# A nanobody against Anaerovibrio flavodoxin

The starting design is a nanobody of 122 residues, modelled with its CDR3 loop lying along a strand of flavodoxin from Anaerovibrio.

Target sequence: MMMGKALVAYFSVGQETAKVAKMVAGVEHADLFEIVPSVPYKPGDMEWLSKTSRVTIEQKDYFCRPKMAVPLANAGDYDTIFFGFPIWMFDAPKIIYTFLESFSLQGKTLVPFATSGGSGRRETEKKLQEYFRDKPVKLLPLFELNGMSRQDVFDWHKKLVF

Starting design: EVKLVESGGGLVQPGGSLRLSCAASGFTSPPLYMAWYRQTPGKQRDLVADIYDGGSPLYGDSVKGRFTISRDNTKNTVYLQMNSLKPEDTAVYYCTALGDTPGLGNLLLESWGQGTQVTVSS

Predicted structure:
Amino acid sequence: MMMGKALVAYFSVGQETAKVAKMVAGVEHADLFEIVPSVPYKPGDMEWLSKTSRVTIEQKDYFCRPKMAVPLANAGDYDTIFFGFPIWMFDAPKIIYTFLESFSLQGKTLVPFATSGGSGRRETEKKLQEYFRDKPVKLLPLFELNGMSRQDVFDWHKKLVF
Amino acid sequence: EVKLVESGGGLVQPGGSLRLSCAASGFTSPPLYMAWYRQTPGKQRDLVADIYDGGSPLYGDSVKGRFTISRDNTKNTVYLQMNSLKPEDTAVYYCTALGDTPGLGNLLLESWGQGTQVTVSS
């Protein structure tokens, strides 16, 4: 049986998540999709200590779903979706949930990865596991890929079990 | 619309050399990533070499020091110079590229060529 196509989707404010996502797309023979918010994040939006910053407000609201600028075309083509993000306040950025809710997840394998150096990985993984508990998907562990070289990503990819 | 066309394959004696070319068309800008993979019957495709636009190449362990990947963005072409060829290098060699195409927003597609046969034997 041949698997369907793979997609790597990512949300990145800086370059760290974007760099890793591009390397993952290469080694996985995957298409690459940038998750872009319709209203871009500005530096002031990401003040973690502020109770009124956009990121703090969004991440504390369980139902927050910031809009994407462009939807994913042809989502039915993909059996496997890698999705990458920085960890924000021990969770995925809320736009990741916008992305996941924008197409049918039925029967897909989902491979989350983060680039935050391990801080908050366990808590974020638990939130993803809870989010997907009643959904018809196969969810792999949250992988921490921060700082990986192309060789590291290639070696990691060879160890993946679906 | 995207097309990848490999050329340069053939029959060569052990110790010989070949140069593969892959011409890419249909991308709106130079591809982010281009690579060569190879496949022998009954096995998975293995990375031979890759190269990102503006980046350093990565090579598979079995070809390091013998093969060189390069790209020419003016021709949207990637090359594979294969030296010191061994019978174990016999395979179909595939070109792949990841790039931006018209009409797909911020989705980059990975495309594959049809492959070119390299046979190393006396």

Numbering is sequential along each chain and follows no antibody scheme. Every structure and outcome here comes from computation rather than measurement.

In CDR3, binder N106 and L108 form backbone hydrogen bonds with target E34 and L32, while binder L98 and L107 lie against target L32 and F33. CDR1 rests on the target helix bearing K22 and G26. CDR2 gathers around target R150, which forms a salt bridge with binder D50. From the framework, binder Y37 and W112 meet target H29, and binder L47 meets target F154.

Each trial mutates the parent, meaning the best design so far, and is judged against it.

## The CDR3 and CDR2 contacts

Q: If we swap in the G105F variant, does the binder hold onto the target any differently?

A: Yes, its predicted hold is far weaker. Binder G105 only grazes target V70, and with phenylalanine there the complex cannot be modelled reliably. A rigid ring may fit this part of the loop poorly, but the contacts do not establish a cause.

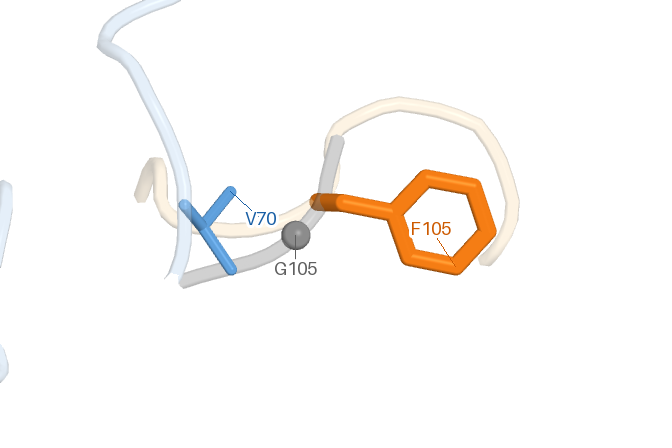
G105F near target V70, laid onto the parent's pose, with the old side chain gray, the new one orange and the target blue. Only one of the repeated predictions is pictured each time, with dashes for its possible hydrogen bonds; the text counts only contacts that most of the models share.

Q: Does L58T render the binder less effective at binding the target?

A: Yes, it is predicted to be much less effective. Binder L58 rests against target R150 and Q151, whereas the variant has no dependable placement. Threonine is shorter and more polar, so it probably covers the carbon stems of those side chains less well.

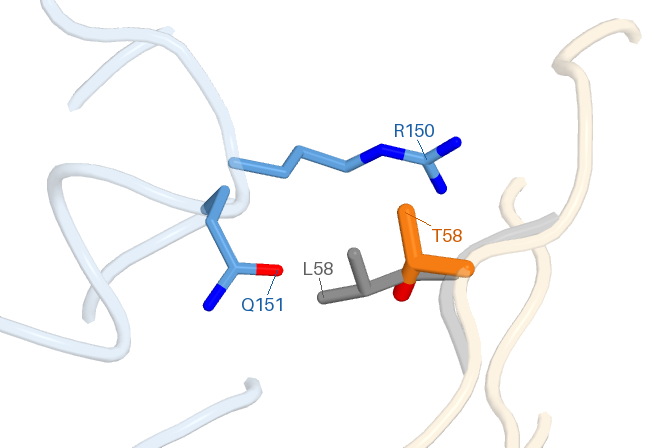
L58T, overlaid on the parent's pose, with target R150 and Q151.

Q: Does P57D hurt or help binding to the target?

A: Neither, as predicted binding stays about the same. Binder residue 57 hydrogen-bonds to target R150 through its backbone, which aspartate also does. The new charge makes no salt bridge, and packing lapses between binder Y52 and target K22 and between binder L58 and target R150. The mutation is not kept.

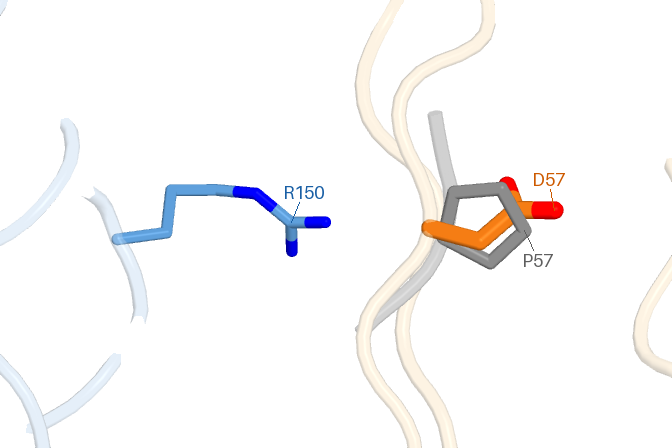
P57D beside target R150.

Q: Does the E110P variant lose affinity for the target?

A: Yes, a great deal of predicted affinity is lost. Binder E110 touches target H29, hydrogen-bonds to the backbone of target A30, and uses its own backbone to bond to target D31. Proline lacks an amide hydrogen and restricts the chain, which may explain why the variant finds no convincing pose.

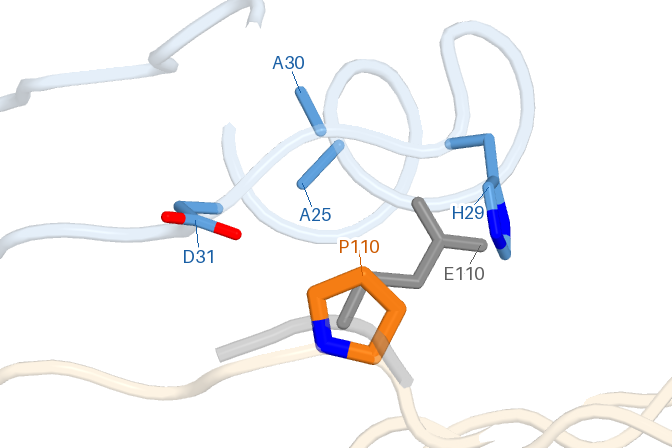
E110P with target A25, H29, A30 and D31.

Q: How does binding shift, if at all, with the L107N variant?

A: It shifts sharply downward in the prediction. Binder L107 sits against target F33 and L72, and the variant cannot be placed with confidence. Asparagine is close to leucine in size, so the likely problem is a polar amide on a hydrophobic patch.

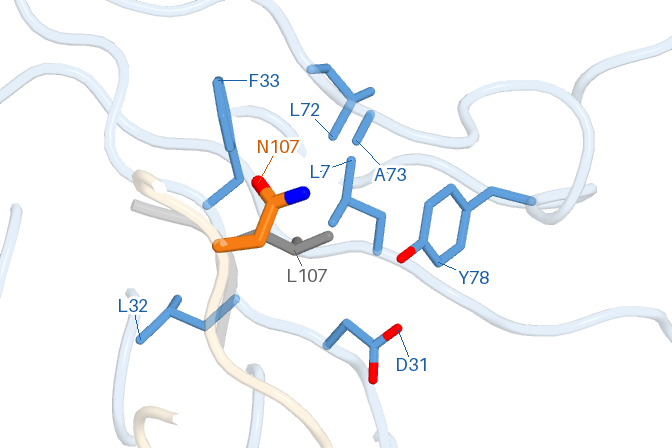
L107N, overlaid on the parent's pose, among target residues including F33, L72 and Y78.

Q: Can you tell me whether L108V improves or worsens binding?

A: It worsens predicted binding. Valine keeps the backbone hydrogen bond with target L32 but loses leucine's packing against it, presumably through shorter reach. Elsewhere, binder Y52 loses its contacts with target M23 and its packing against target K22. New contacts from binder Y37 to target G26 and binder L58 to target F154 do not appear to compensate.

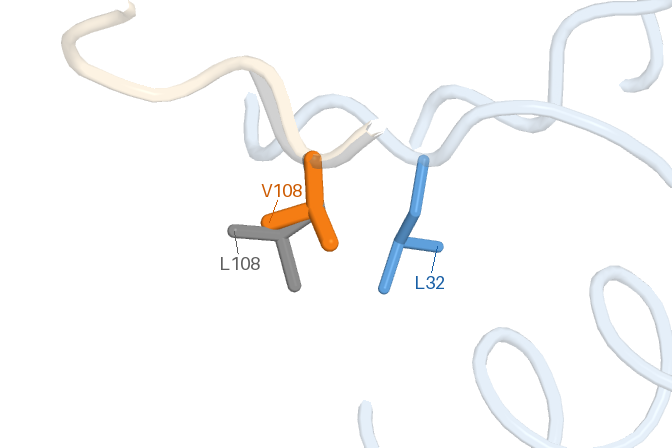
L108V beside target L32.

Q: If we swap in E110N, does the binder hold onto the target any differently?

A: Yes, it is predicted to hold on far better. Asparagine retains the packing against target H29 and the backbone bond to target D31. The bond to target A30 goes, as does binder L109's packing against D31, so the contacts alone do not explain the gain. Plausibly, removing a negative charge near D31 relieves repulsion, while asparagine, unlike proline, preserves the backbone amide. This variant becomes the parent.

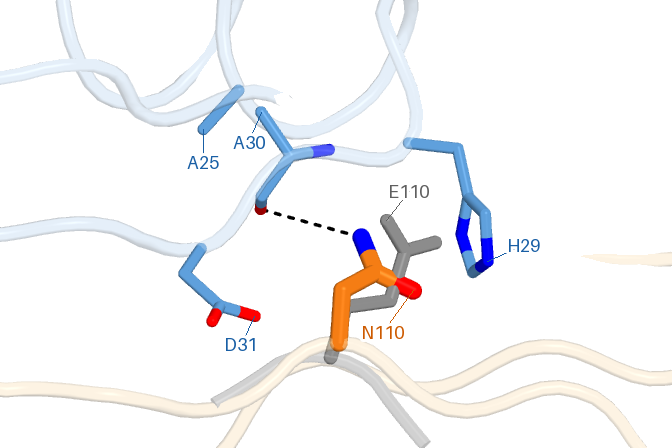
E110N with target A25, H29, A30 and D31.

Q: Does L109G make the binder less effective at binding the target?

A: Yes, it is less effective as modelled. Binder residue 109 only brushes target D31 before and after, so direct contact explains little. Binder L98 gains packing with target A25, while binder L58 loses it with target R150. Glycine may loosen the chain between binder L108 and N110, which both bond to the target strand.

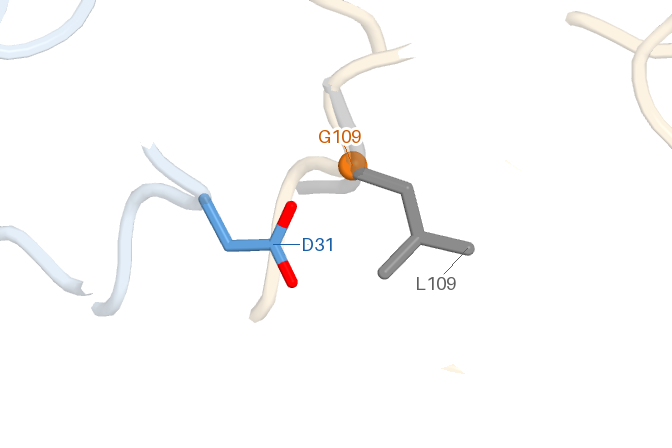
L109G beside target D31.

## The target helices and nearby surface

Q: Does Y52D hurt or help binding to the target?

A: Neither, since computed binding is about level. Binder Y52 lies against target K22, M23 and R150 and hydrogen-bonds to the K22 backbone. Aspartate keeps only the R150 contact but adds a salt bridge there. Binder Y33 also gains packing with target K22, binder S56 a hydrogen bond to target R150, and binder D61 a salt bridge with target K158. Gains and losses seem to cancel, and the parent keeps tyrosine.

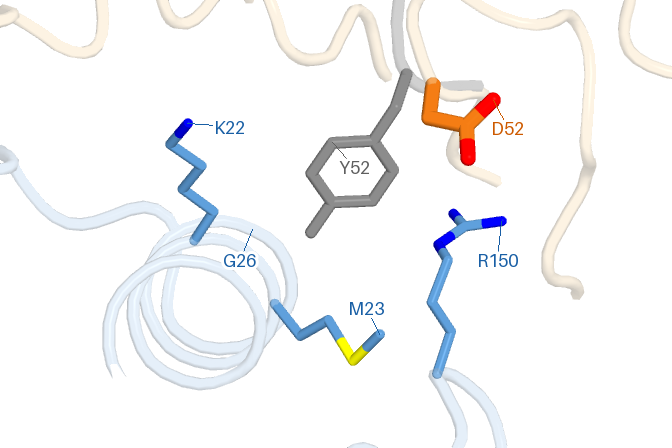
Y52D with target K22, M23, G26 and R150.

Q: Does the L98Y variant lose affinity for the target?

A: Yes, predicted affinity falls steeply. Binder L98 makes a hydrophobic contact with target L32, and no reliable complex emerges with tyrosine. Its long ring and hydroxyl may be hard to accommodate where the target's helix and strand meet.

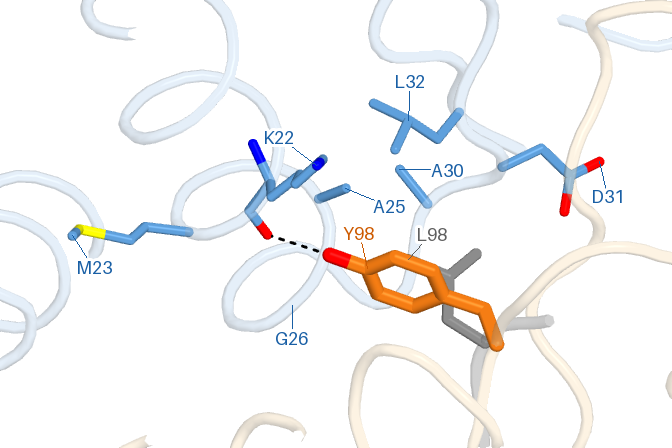
L98Y among target residues including A25, G26 and L32.

Q: How does binding shift, if at all, with G105R?

A: It shifts upward in the prediction. In this parent, binder G105 has no lasting contact with the target, whereas arginine lies against target V70. Since phenylalanine fares badly in the starting design, bulk alone seems insufficient. A flexible chain may reach the valine while leaving its charged tip in water. G105R joins E110N in the parent.

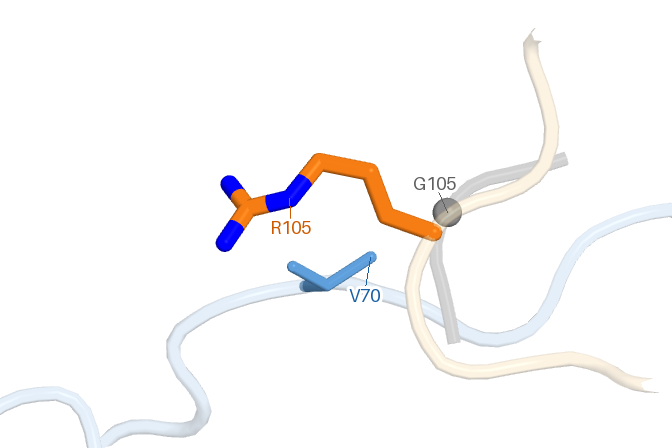
G105R beside target V70.

Q: Can you tell me whether S56D improves or worsens binding?

A: Neither; it looks neutral in the prediction. Aspartate keeps serine's backbone bond to target R150 and adds a salt bridge. Around target H29, binder Y37 loses contact while binder T96 and N110 gain it. The extra charge may be worth little because binder D50 already pairs with that arginine. The parent keeps serine.

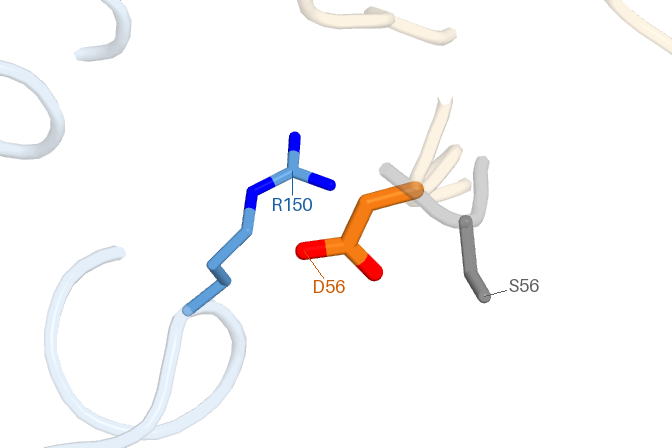
S56D beside target R150.

Q: If we swap in Y33F, does the binder hold onto the target any differently?

A: Yes, it is expected to hold less well. Either ring rests on target G26, and the tyrosine hydroxyl shows no hydrogen bond to the target. Binder Y37 loses its hydrogen bond to target H29, while binder T96 and N110 gain contacts there. A similar rearrangement accompanies the neutral S56D, so the contacts leave this loss unexplained.

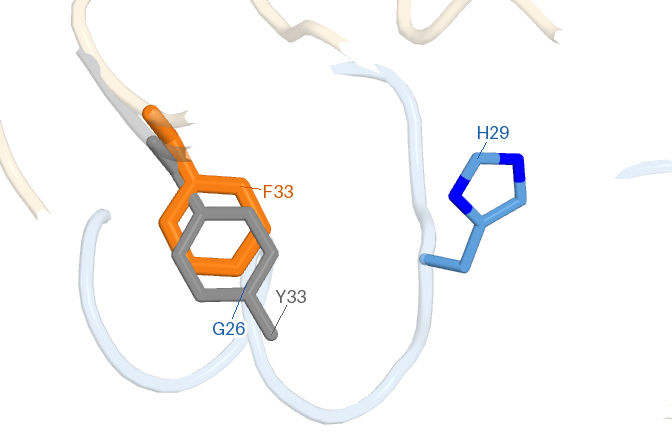
Y33F with target G26 and H29.

## The target strand and the R150 edge

Q: Does L98E render the binder less effective at binding the target?

A: Yes, it is computed to be far less effective. Binder L98 nestles against target A25 and L32 in this parent, and the glutamate variant has no trustworthy pose. Burying a charge against nonpolar side chains is probably costly. Together with L98Y, this suggests a site selective for both size and hydrophobicity.

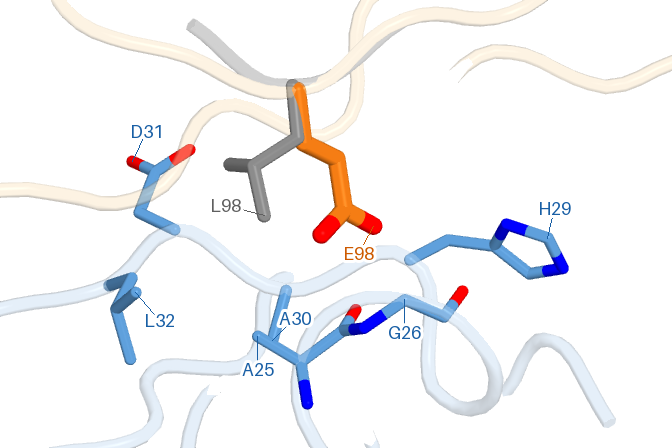
L98E, overlaid on the parent's pose, among target residues including A25, D31 and L32.

Q: Does L107F hurt or help binding to the target?

A: Neither, as predicted binding is roughly unchanged. Phenylalanine keeps the contact with target F33 and also reaches target D31. Next door, binder N106 loses its packing with target F33 and V70 and a hydrogen bond to the target E34 backbone. Set beside L107N, this suggests that hydrophobic character matters more here than exact shape. The parent keeps leucine.

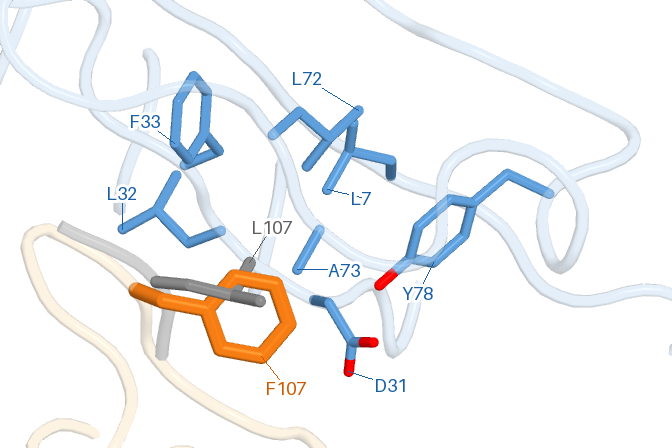
L107F among target residues including D31, F33 and L72.

Q: Does the L108K variant lose affinity for the target?

A: Yes, the predicted loss is large. Binder L108 both pairs with the backbone of target L32 and packs against that residue, while the lysine variant's placement is uncertain. Lysine could in principle make the same backbone bond, so its charge is the likelier problem. With valine also falling short, the position seems to need a nonpolar side chain with enough reach.

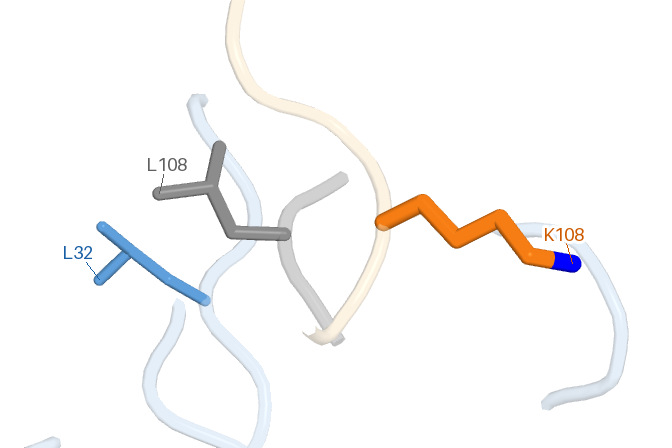
L108K beside target L32.

Q: How does binding shift, if at all, with P57Q?

A: Predicted binding shifts upward. Binder residue 57 only skims target R150, both in this parent and in the variant. Neighbouring binder S56 gains a hydrogen bond to R150, while binder Y52 loses packing with target M23. Glutamine may let the loop settle more favorably, though the neutral P57D in the starting design suggests that removing proline is not always enough. P57Q is carried forward.

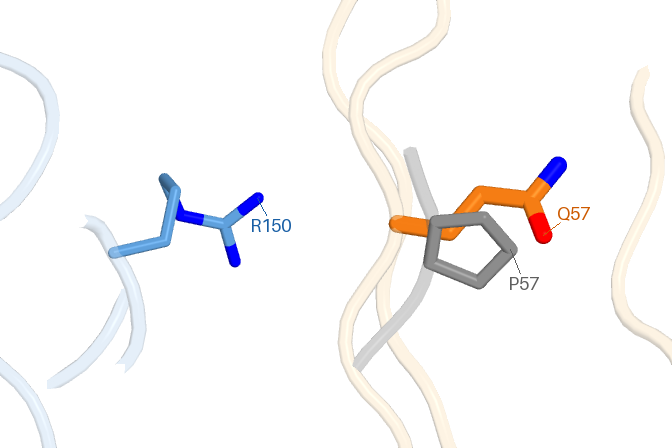
P57Q beside target R150.

## The whole interface

The best design is P57Q+G105R+E110N. It is predicted to bind far better than the start, and its interface is modelled with confidence.

Final design: EVKLVESGGGLVQPGGSLRLSCAASGFTSPPLYMAWYRQTPGKQRDLVADIYDGGSQLYGDSVKGRFTISRDNTKNTVYLQMNSLKPEDTAVYYCTALGDTPGLRNLLLNSWGQGTQVTVSS

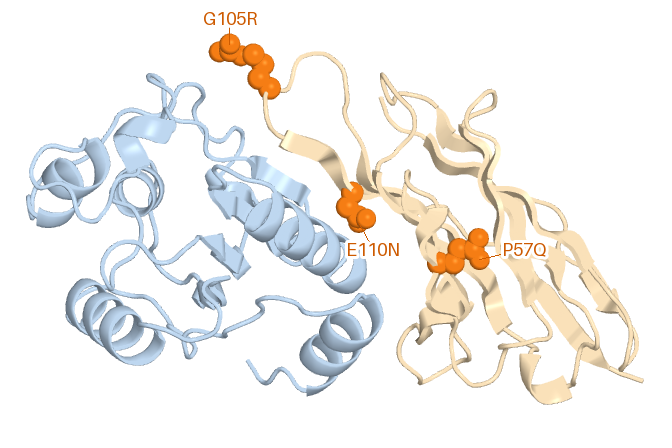
The final complex, with the target pale blue, the binder pale orange and the side chains of P57Q+G105R+E110N as orange spheres.

Along the target strand, the predictions favor backbone pairing through binder N106 and L108, supported by hydrophobic side chains. They prefer leucine at binder 98 and 108 against target L32, and accept leucine or phenylalanine at binder 107 against target F33. At either end of this stretch, they favor neutral asparagine at binder 110 near target D31 and flexible arginine at binder 105 against target V70.

Toward the target helices, they favor keeping binder Y33 and L58, with glutamine at binder 57. Binder D50 and the framework residues Y37, L47 and W112 also sit in the interface, though no trial tests them. Adding aspartate at binder 52, 56 or 57 brings no predicted benefit, even when it forms a salt bridge with target R150.

In the binder, the predictions argue against charge at 98 or 108, a polar amide at 107, aromatic rings at 98 or 105, shorter side chains at 58 or 108, glycine at 109, and proline or a negative charge at 110.